# A Nanobody Against the Acidic Helix of Ribosomal Protein L29

A tryptophan with acidic neighbours is the landmark of this site. It belongs to 50S ribosomal protein L29 from Xanthobacter, the target, and it lies on a helix where most charged side chains within the binder's reach are negative.

Target sequence: MTVSLRHQAEEAELDLMEYRDWIEILSGTQDEKARRTPEQLANMRIRLGRKEAIAETLGRLADRADARRAAEQGSTAA

The tryptophan is W22. Around it on the helices are L14, M17, E18, D21, E24 and I25, and a nearby loop adds T29, Q30, D31, K33 and A34. The site therefore offers greasy patches edged with negative charge.

The binder is a nanobody, numbered straight along its chain rather than by an antibody scheme.

Starting binder sequence: EVQLVESGGGVVQPGGSLRLSCVASRIPVSSNSMAWYRQTPGNQRDWLATIFLSGKLGYADSVKGRFTVSRDNAKNTVYLQMNSLRPEDTALYYCRDQQGGYWGQGTLVTVSS

Modelled complex:
Amino acid sequence: MTVSLRHQAEEAELDLMEYRDWIEILSGTQDEKARRTPEQLANMRIRLGRKEAIAETLGRLADRADARRAAEQGSTAA
Amino acid sequence: EVQLVESGGGVVQPGGSLRLSCVASRIPVSSNSMAWYRQTPGNQRDWLATIFLSGKLGYADSVKGRFTVSRDNAKNTVYLQMNSLRPEDTALYYCRDQQGGYWGQGTLVTVSS
């Protein structure tokens, strides 16, 4: 079964938002075992940037696919 | 004007169980990561559990295996099931909308003989 671009964009956004939440949790936690060092947080923020780029790209592709589908429905449904 | 209202706190003996509720208004609990924190006097609020937007669950090591976070989207409510409670779990428990940064007023849990 083929996963739609809209579904892929939604999954990328969920992954991105979860990673942002983890950065906040791990930077503020009182648990010394779980707390991240500044270097570890910097590395996580680099990965965050890659996740942001993926989500943005998939969103644009999904928007184009949705717009194409809507135009096709308008021309055939009339 | 997001509001989060915690309830279900009370006094319970060690080894007991409680279920906390967090009813949200003006924001769907399904649209944000929702979390539970707790605070003892003189300390900052400490993270316990999160239910992420995806539905994935995260727990602090101190509560893993004893506490379970869940949500009921129809009731716009997030739950924290607390089992095997210990005296050190005594605290004011808060619900949080992680992305929006909103906090509830807290509900007090006391674990005492």
């Amino acid at each position: 079964m083929t996963v739609s671009l809209r579904h892929q964009a939604e999954e990328a956004e969920l992954d991105l938002m979860e990673y942002r939440d983890w950065i906040e949790i791990l930077s503020g936690t009182q648990d010394e075992k779980a707390r991240r060092t500044p270097e570890q947080l910097a590395n996580m923020r680099i990965r965050l940037g890659r996740k942001e780029a993926i989500a943005e790209t998939l969103g644009r592709l999904a928007d184009r696919a949705d717009a194409r589908r809507a135009a096709e429905q308008g021309s055939t449904a009339a | 004007e997001v509001q989060l209202v915690e309830s279900g706190g009370g006094v319970v003996q060690p080894g007991g169980s409680l279920r906390l509720s967090c009813v949200a208004s003006r924001i769907p609990v399904s649209s944000n990561s929702m979390a539970w924190y707790r605070q003892t006097p003189g300390n900052q609020r400490d993270w316990l559990a999160t239910i992420f937007l995806s539905g994935k669950l995260g727990y602090a090591d101190s509560v893993k295996g004893r506490f379970t976070v869940s949500r009921d989207n129809a009731k716009n409510t997030v739950y924290l099931q607390m089992n095997s409670l210990r005296p050190e779990d005594t605290a004011l428990y808060y619900c949080r909308d992680q992305q929006g940064g909103y906090w509830g007023q807290g509900t007090l849990v006391t674990v005492s003989s």

In the starting design, binder F52 (CDR2) lies against target E18, D21, W22 and I25, with L53 beside it on L14 and M17. K56 (CDR2) and R96 (CDR3) form salt bridges with E18 and E24. S33 (CDR1) hydrogen-bonds to D21, and framework residues D46 and W47 reach Q30 and the W22/I25 patch.

All of this is computed: the structures come from modelling, and so does every statement about binding. Nothing here has been measured. Each design below changes the working design, which is replaced only when a mutation is predicted to improve it.

## S33->F

Q: I'm curious whether S33->F in CDR1 is predicted to leave the target bound more firmly than the working design does. What would you expect?

A: No, far less firmly, by prediction. The working design stays as it is. S33 is a small side chain hydrogen-bonded to target D21. Phenylalanine cannot make that bond, and the model finds no reliable position for it. Its much greater size is a likely part of the problem.

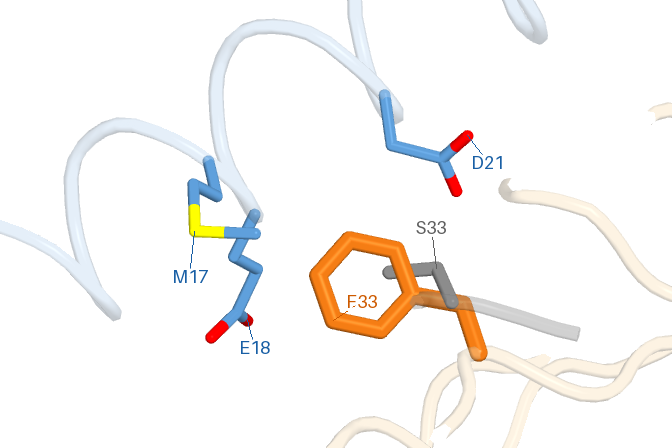
Close-up of S33->F, with the old side chain in gray, the new one in orange and target residues M17, E18 and D21 in blue. Dashes in these pictures mark polar contacts in a single prediction; the description keeps to bonds found in a majority of the models.

## Q99->L

Q: Does Q99->L, in CDR3, impair the binder's predicted grip on the target?

A: Yes, predicted binding is impaired, so the mutation is dropped. Q99 touches target M17 and hydrogen-bonds to D21. Leucine is greasy enough for M17 but has nothing to offer D21 as a hydrogen-bond partner. Its modelled position is too uncertain to say which contacts survive, so the cause stays open.

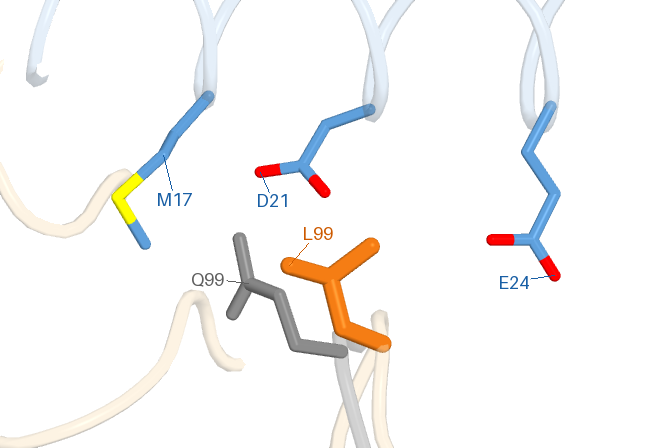
Close-up of Q99->L, with target residues M17, D21 and E24.

## S33->H/G58->S

Q: Say whether S33->H/G58->S, one mutation in CDR1 and one in CDR2, raises predicted binding.

A: It doesn't; it lowers it by a large margin, and the working design is unchanged. S33 holds D21 of the target, while G58 only grazes W22. Neither new side chain is placed with confidence. Histidine is polar, yet it is also much larger than serine, which may count against it at position 33. The pair was changed together, so the blame cannot be divided.

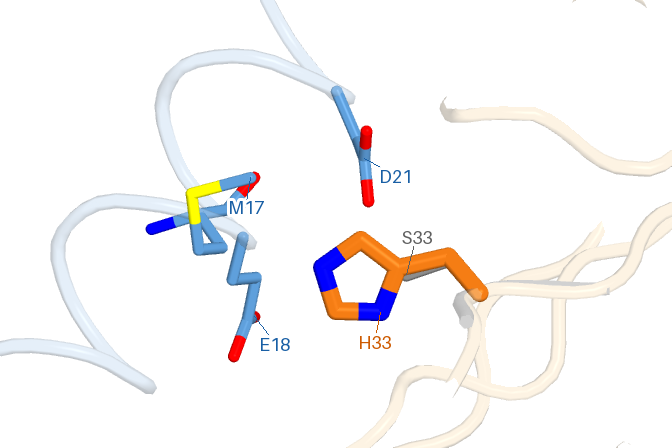
Close-up of S33->H, the variant laid onto the earlier design's pose, with target residues M17, E18 and D21.

## L53->I/G58->T

Q: Is L53->I/G58->T, both in CDR2, harmful or helpful by prediction?

A: Harmful, apparently, and it is not kept. L53 covers target L14 and M17; I53 keeps only L14. T58 gains contact with W22, T50 reaches I25, and S54 hydrogen-bonds to E18 through both backbone and side chain. Against that, F52 loses D21. The lost cover on M17 may matter, but the gains make the result hard to read, and two mutations share it.

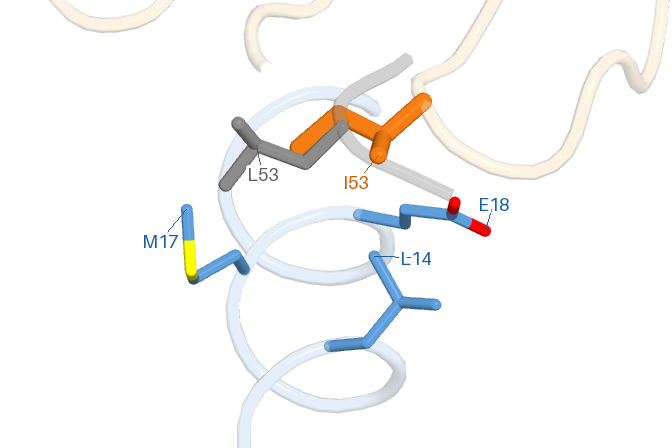
Close-up of L53->I, with target residues L14, M17 and E18.

## F52->L/G58->D

Q: Is the F52->L/G58->D variant, changed twice in CDR2, going to bind the target worse, as far as the model can tell?

A: Yes, far worse by prediction, and the working design stands. F52 is the broad contact over target E18, D21, W22 and I25. Leucine is smaller and has no ring, and D58 adds negative charge near a negative surface. Either could hurt. Neither residue is modelled in a dependable position, and this design cannot separate them.

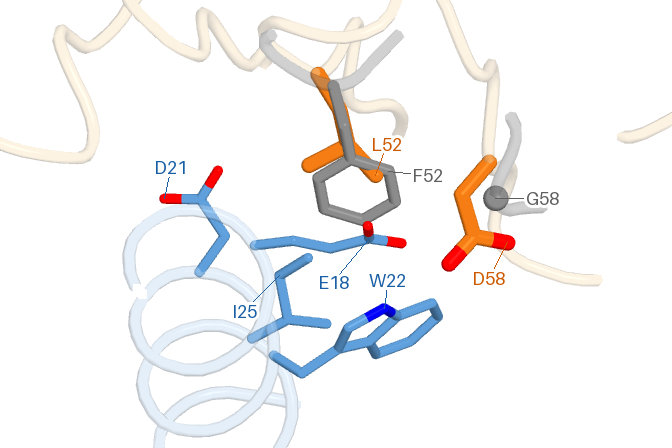
Close-up of F52->L/G58->D, with target residues E18, D21, W22 and I25.

## F52->I

Q: With respect to the target, would you kindly let me know whether the F52->I variant is predicted to improve on the working design?

A: No, it is predicted to be a large step backward, and F52 remains. This time position 52 changes alone. Isoleucine is nonpolar like phenylalanine but lacks the aromatic ring, which probably suits W22 and its neighbours better. The model is unsure where I52 sits, so the lost contacts cannot be itemised.

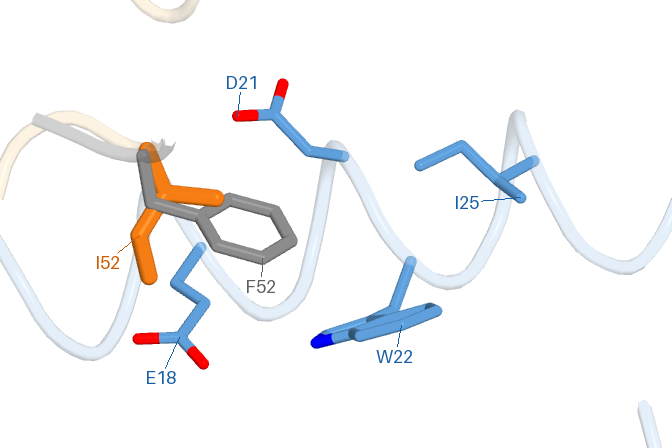
Close-up of F52->I, the variant laid onto the earlier design's pose, with target residues E18, D21, W22 and I25.

## Q99->P

Q: I'd appreciate your insight on Q99->P in CDR3: is it predicted to hold the target more firmly than the working design?

A: No, just about as firmly, so Q99 is retained. P99 makes no lasting contact with the target, giving up both M17 and the hydrogen bond to D21. Since predicted binding holds level anyway, those contacts seem to contribute little here. Their loss alone is then a poor explanation for the weaker Q99->L design.

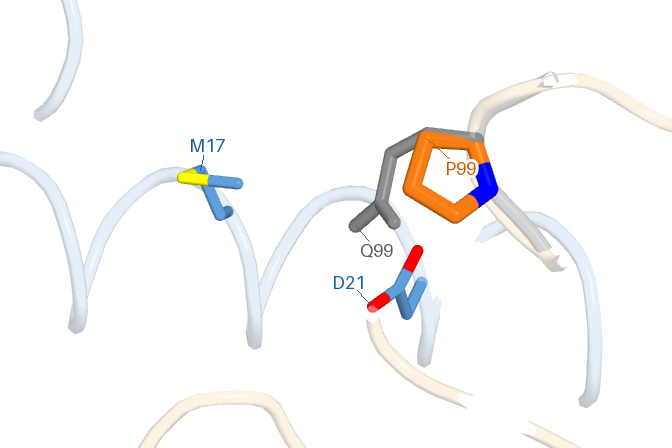
Close-up of Q99->P, with target residues M17 and D21.

## S54->D

Q: Does S54->D, in CDR2, impair predicted binding to the target?

A: Yes, severely, and the working design keeps its serine. S54 rests against target L14, close to the acidic stretch of the helix. Aspartate brings a negative charge to a surface that already carries E18, D21 and E24, so repulsion is a reasonable inference. The model does not place D54 reliably.

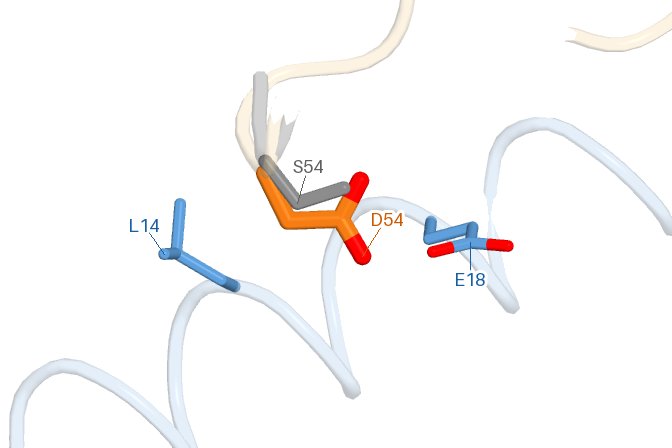
Close-up of S54->D, the variant laid onto the earlier design's pose, with target residues L14 and E18.

## S31->R/Q98->I

Q: Say whether S31->R/Q98->I, in CDR1 and CDR3, raises predicted binding.

A: It does, and both mutations are carried forward. R31, like S31 before it, has no lasting contact with the target. Q98 touched D21 and hydrogen-bonded to E24; I98 gives up that bond and lies against D21, E24 and I25. A nonpolar side chain plausibly suits I25. R96 also settles closer onto E24, Q99 leaves M17, and D61 is no longer near the like charge of D31. The contacts point towards position 98, though the two mutations arrived together.

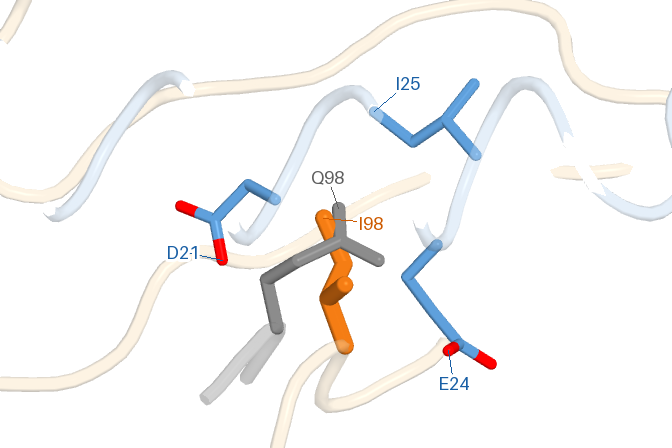
Close-up of Q98->I, with target residues D21, E24 and I25.

## L53->P

Q: Is L53->P, in CDR2, harmful or helpful by prediction?

A: Helpful, apparently, and P53 joins the working design. L53 touched target M17; P53 covers L14, M17 and E18. That wider nonpolar cover is a likely reason for the gain. S54 now hydrogen-bonds to E18 through backbone and side chain, and S33 sits against D21. There are costs too: F52 loses D21, R96 loses some contact with E24, and Q99 loses its hydrogen bond to D21.

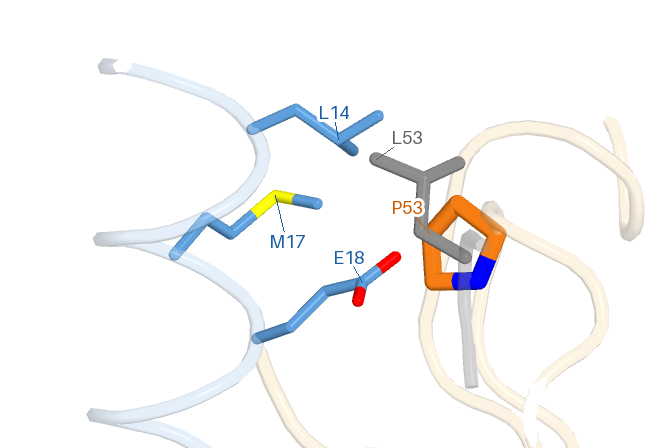
Close-up of L53->P, the old binder laid onto the new pose, with target residues L14, M17 and E18.

## S33->N/I98->L

Q: Is the S33->N/I98->L variant, in CDR1 and CDR3, going to bind the target worse, according to the model?

A: Yes, worse by prediction, so neither mutation is adopted. N33 keeps its contacts with D21 and adds a hydrogen bond to the backbone of target M17. S62 gains hydrogen bonds to D31. L98 keeps D21 and I25 but loses E24. On paper the gains outnumber the losses, so the contacts do not explain the drop, nor show which mutation causes it.

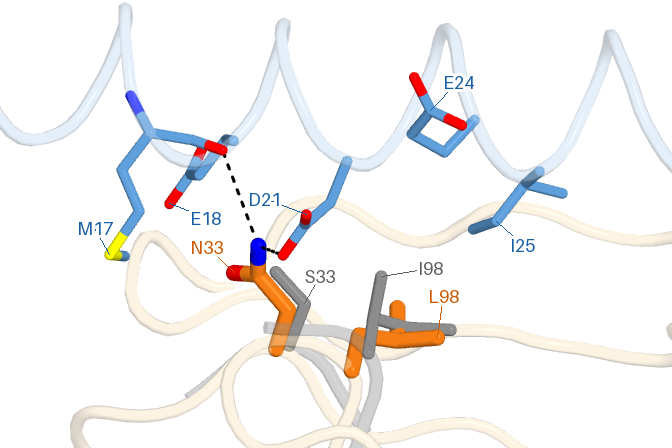
Close-up of S33->N/I98->L, with target residues M17, E18, D21, E24 and I25.

## R31->Q

Q: Would you kindly tell me whether the R31->Q variant, in CDR1, is predicted to be an improvement on the working design?

A: No, the two are roughly equal by prediction, and R31 stays. Arginine and glutamine both make only a glancing contact with target M17. With so little at stake in the interface, losing the positive charge appears to cost nothing noticeable.

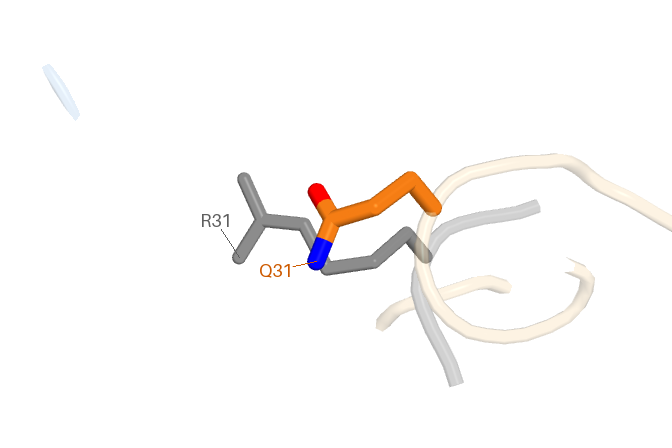
Close-up of R31->Q, where no target residue is near enough to be drawn.

## I98->F/Q99->R

Q: I'm curious about I98->F/Q99->R, two neighbours in CDR3: is this design predicted to bind more firmly than the working one?

A: No, less firmly, and both mutations are left behind. F98 reaches the same target residues as I98: D21, E24 and I25. R99 only grazes M17, where Q99 had firmer contact. That is a small change, and the contacts do not clearly account for the result.

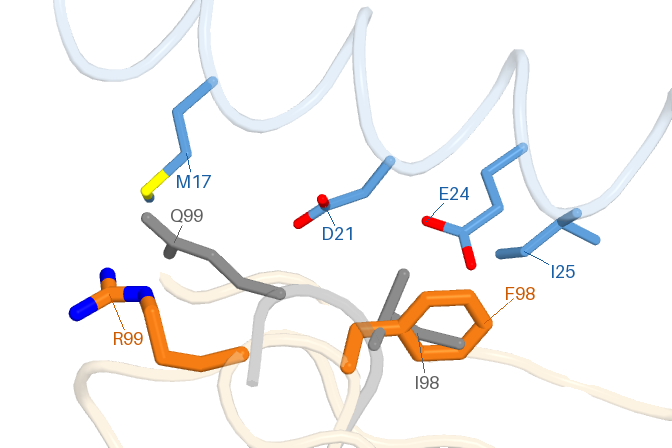
Close-up of I98->F/Q99->R, with target residues M17, D21, E24 and I25.

## F52->Y/K56->Y

Q: Does F52->Y/K56->Y, a double change in CDR2, impair predicted binding?

A: Yes, heavily, and the working design is untouched. F52 lies on target E18 and W22, and K56 forms a salt bridge with E18. Tyrosine keeps a ring at 52, but at 56 it cannot replace lysine's positive charge, a probable loss beside E18. Neither tyrosine is confidently placed, and the two effects cannot be told apart.

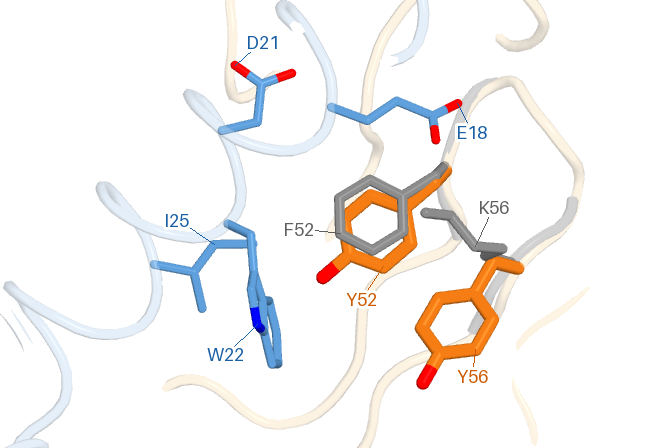
Close-up of F52->Y/K56->Y, the variant laid onto the earlier design's pose, with target residues E18, D21, W22 and I25.

## F52->L/R96->Y

Q: Say whether F52->L/R96->Y, in CDR2 and CDR3, raises predicted binding.

A: It doesn't; it lowers it greatly, and the mutations are discarded. L52 still touches target E18 and W22. Y96, however, has no lasting contact, so the salt bridge from R96 to E24 is gone, and I98 loses E24 as well. The missing charge pair probably contributes, but the change at 52 may too.

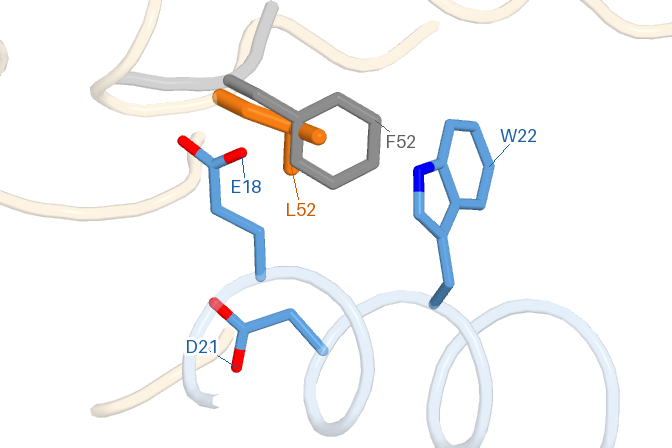
Close-up of F52->L, with target residues E18, D21 and W22.

## I98->Q/Q99->R

Q: Is I98->Q/Q99->R, again in CDR3, harmful or helpful by prediction?

A: Harmful, apparently, and the working design is kept. R99 gains a salt bridge with target D21 and a hydrogen bond to the backbone of M17, and the backbone of S62 bonds to D31. Meanwhile Q98 loses E24, and K56 loses its salt bridge with E18. Polar glutamine may also suit I25 less well than isoleucine. The new charge pair evidently does not make up the difference in the prediction.

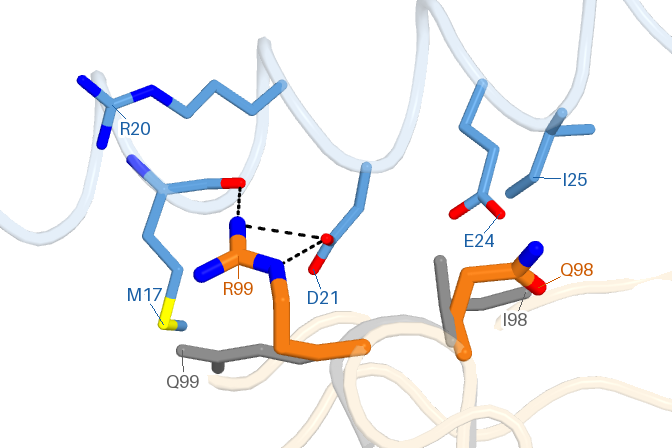
Close-up of I98->Q/Q99->R, with target residues M17, R20, D21, E24 and I25.

## The design that remains

The final design carries S31->R, Q98->I and L53->P, and is predicted to bind far better than the starting one. Its modelled interface is held with moderate confidence.

Final binder sequence: EVQLVESGGGVVQPGGSLRLSCVASRIPVSRNSMAWYRQTPGNQRDWLATIFPSGKLGYADSVKGRFTVSRDNAKNTVYLQMNSLRPEDTALYYCRDIQGGYWGQGTLVTVSS

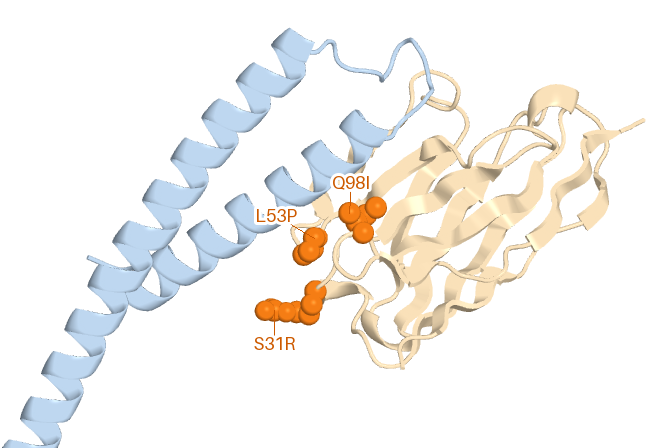
The whole final complex, target in pale blue and binder in pale orange, with the side chains that differ from the start as orange spheres.

## What this target wants from a binder

The predictions favor a nonpolar centre with positive charge around it. At the centre, F52 serves W22 and E18; isoleucine alone is strongly disfavored there, and the leucine and tyrosine designs, each with a second mutation, fare no better. Beside it, P53 is favored over leucine for covering L14, M17 and E18. I98 is favored next to I25, although every alternative to it was tried with a partner.

K56 and R96 pair with E18 and E24. Designs lacking either positive charge do much worse, but each also changes F52, so the size of their share is uncertain.

Small polar side chains look best at 33, facing D21, and at 54, facing E18. Phenylalanine at 33 and aspartate at 54 are the clearest things to avoid, and added negative charge near this helix is a poor bet generally. Position 99 accepts proline but not leucine, for reasons the contacts leave open, and position 31 seems indifferent to arginine or glutamine.

In the framework, W47 covers W22, I25 and A34, while Q44 and D46 hydrogen-bond to the loop around Q30. None of these three was varied, so their importance is inferred from the modelled contacts alone.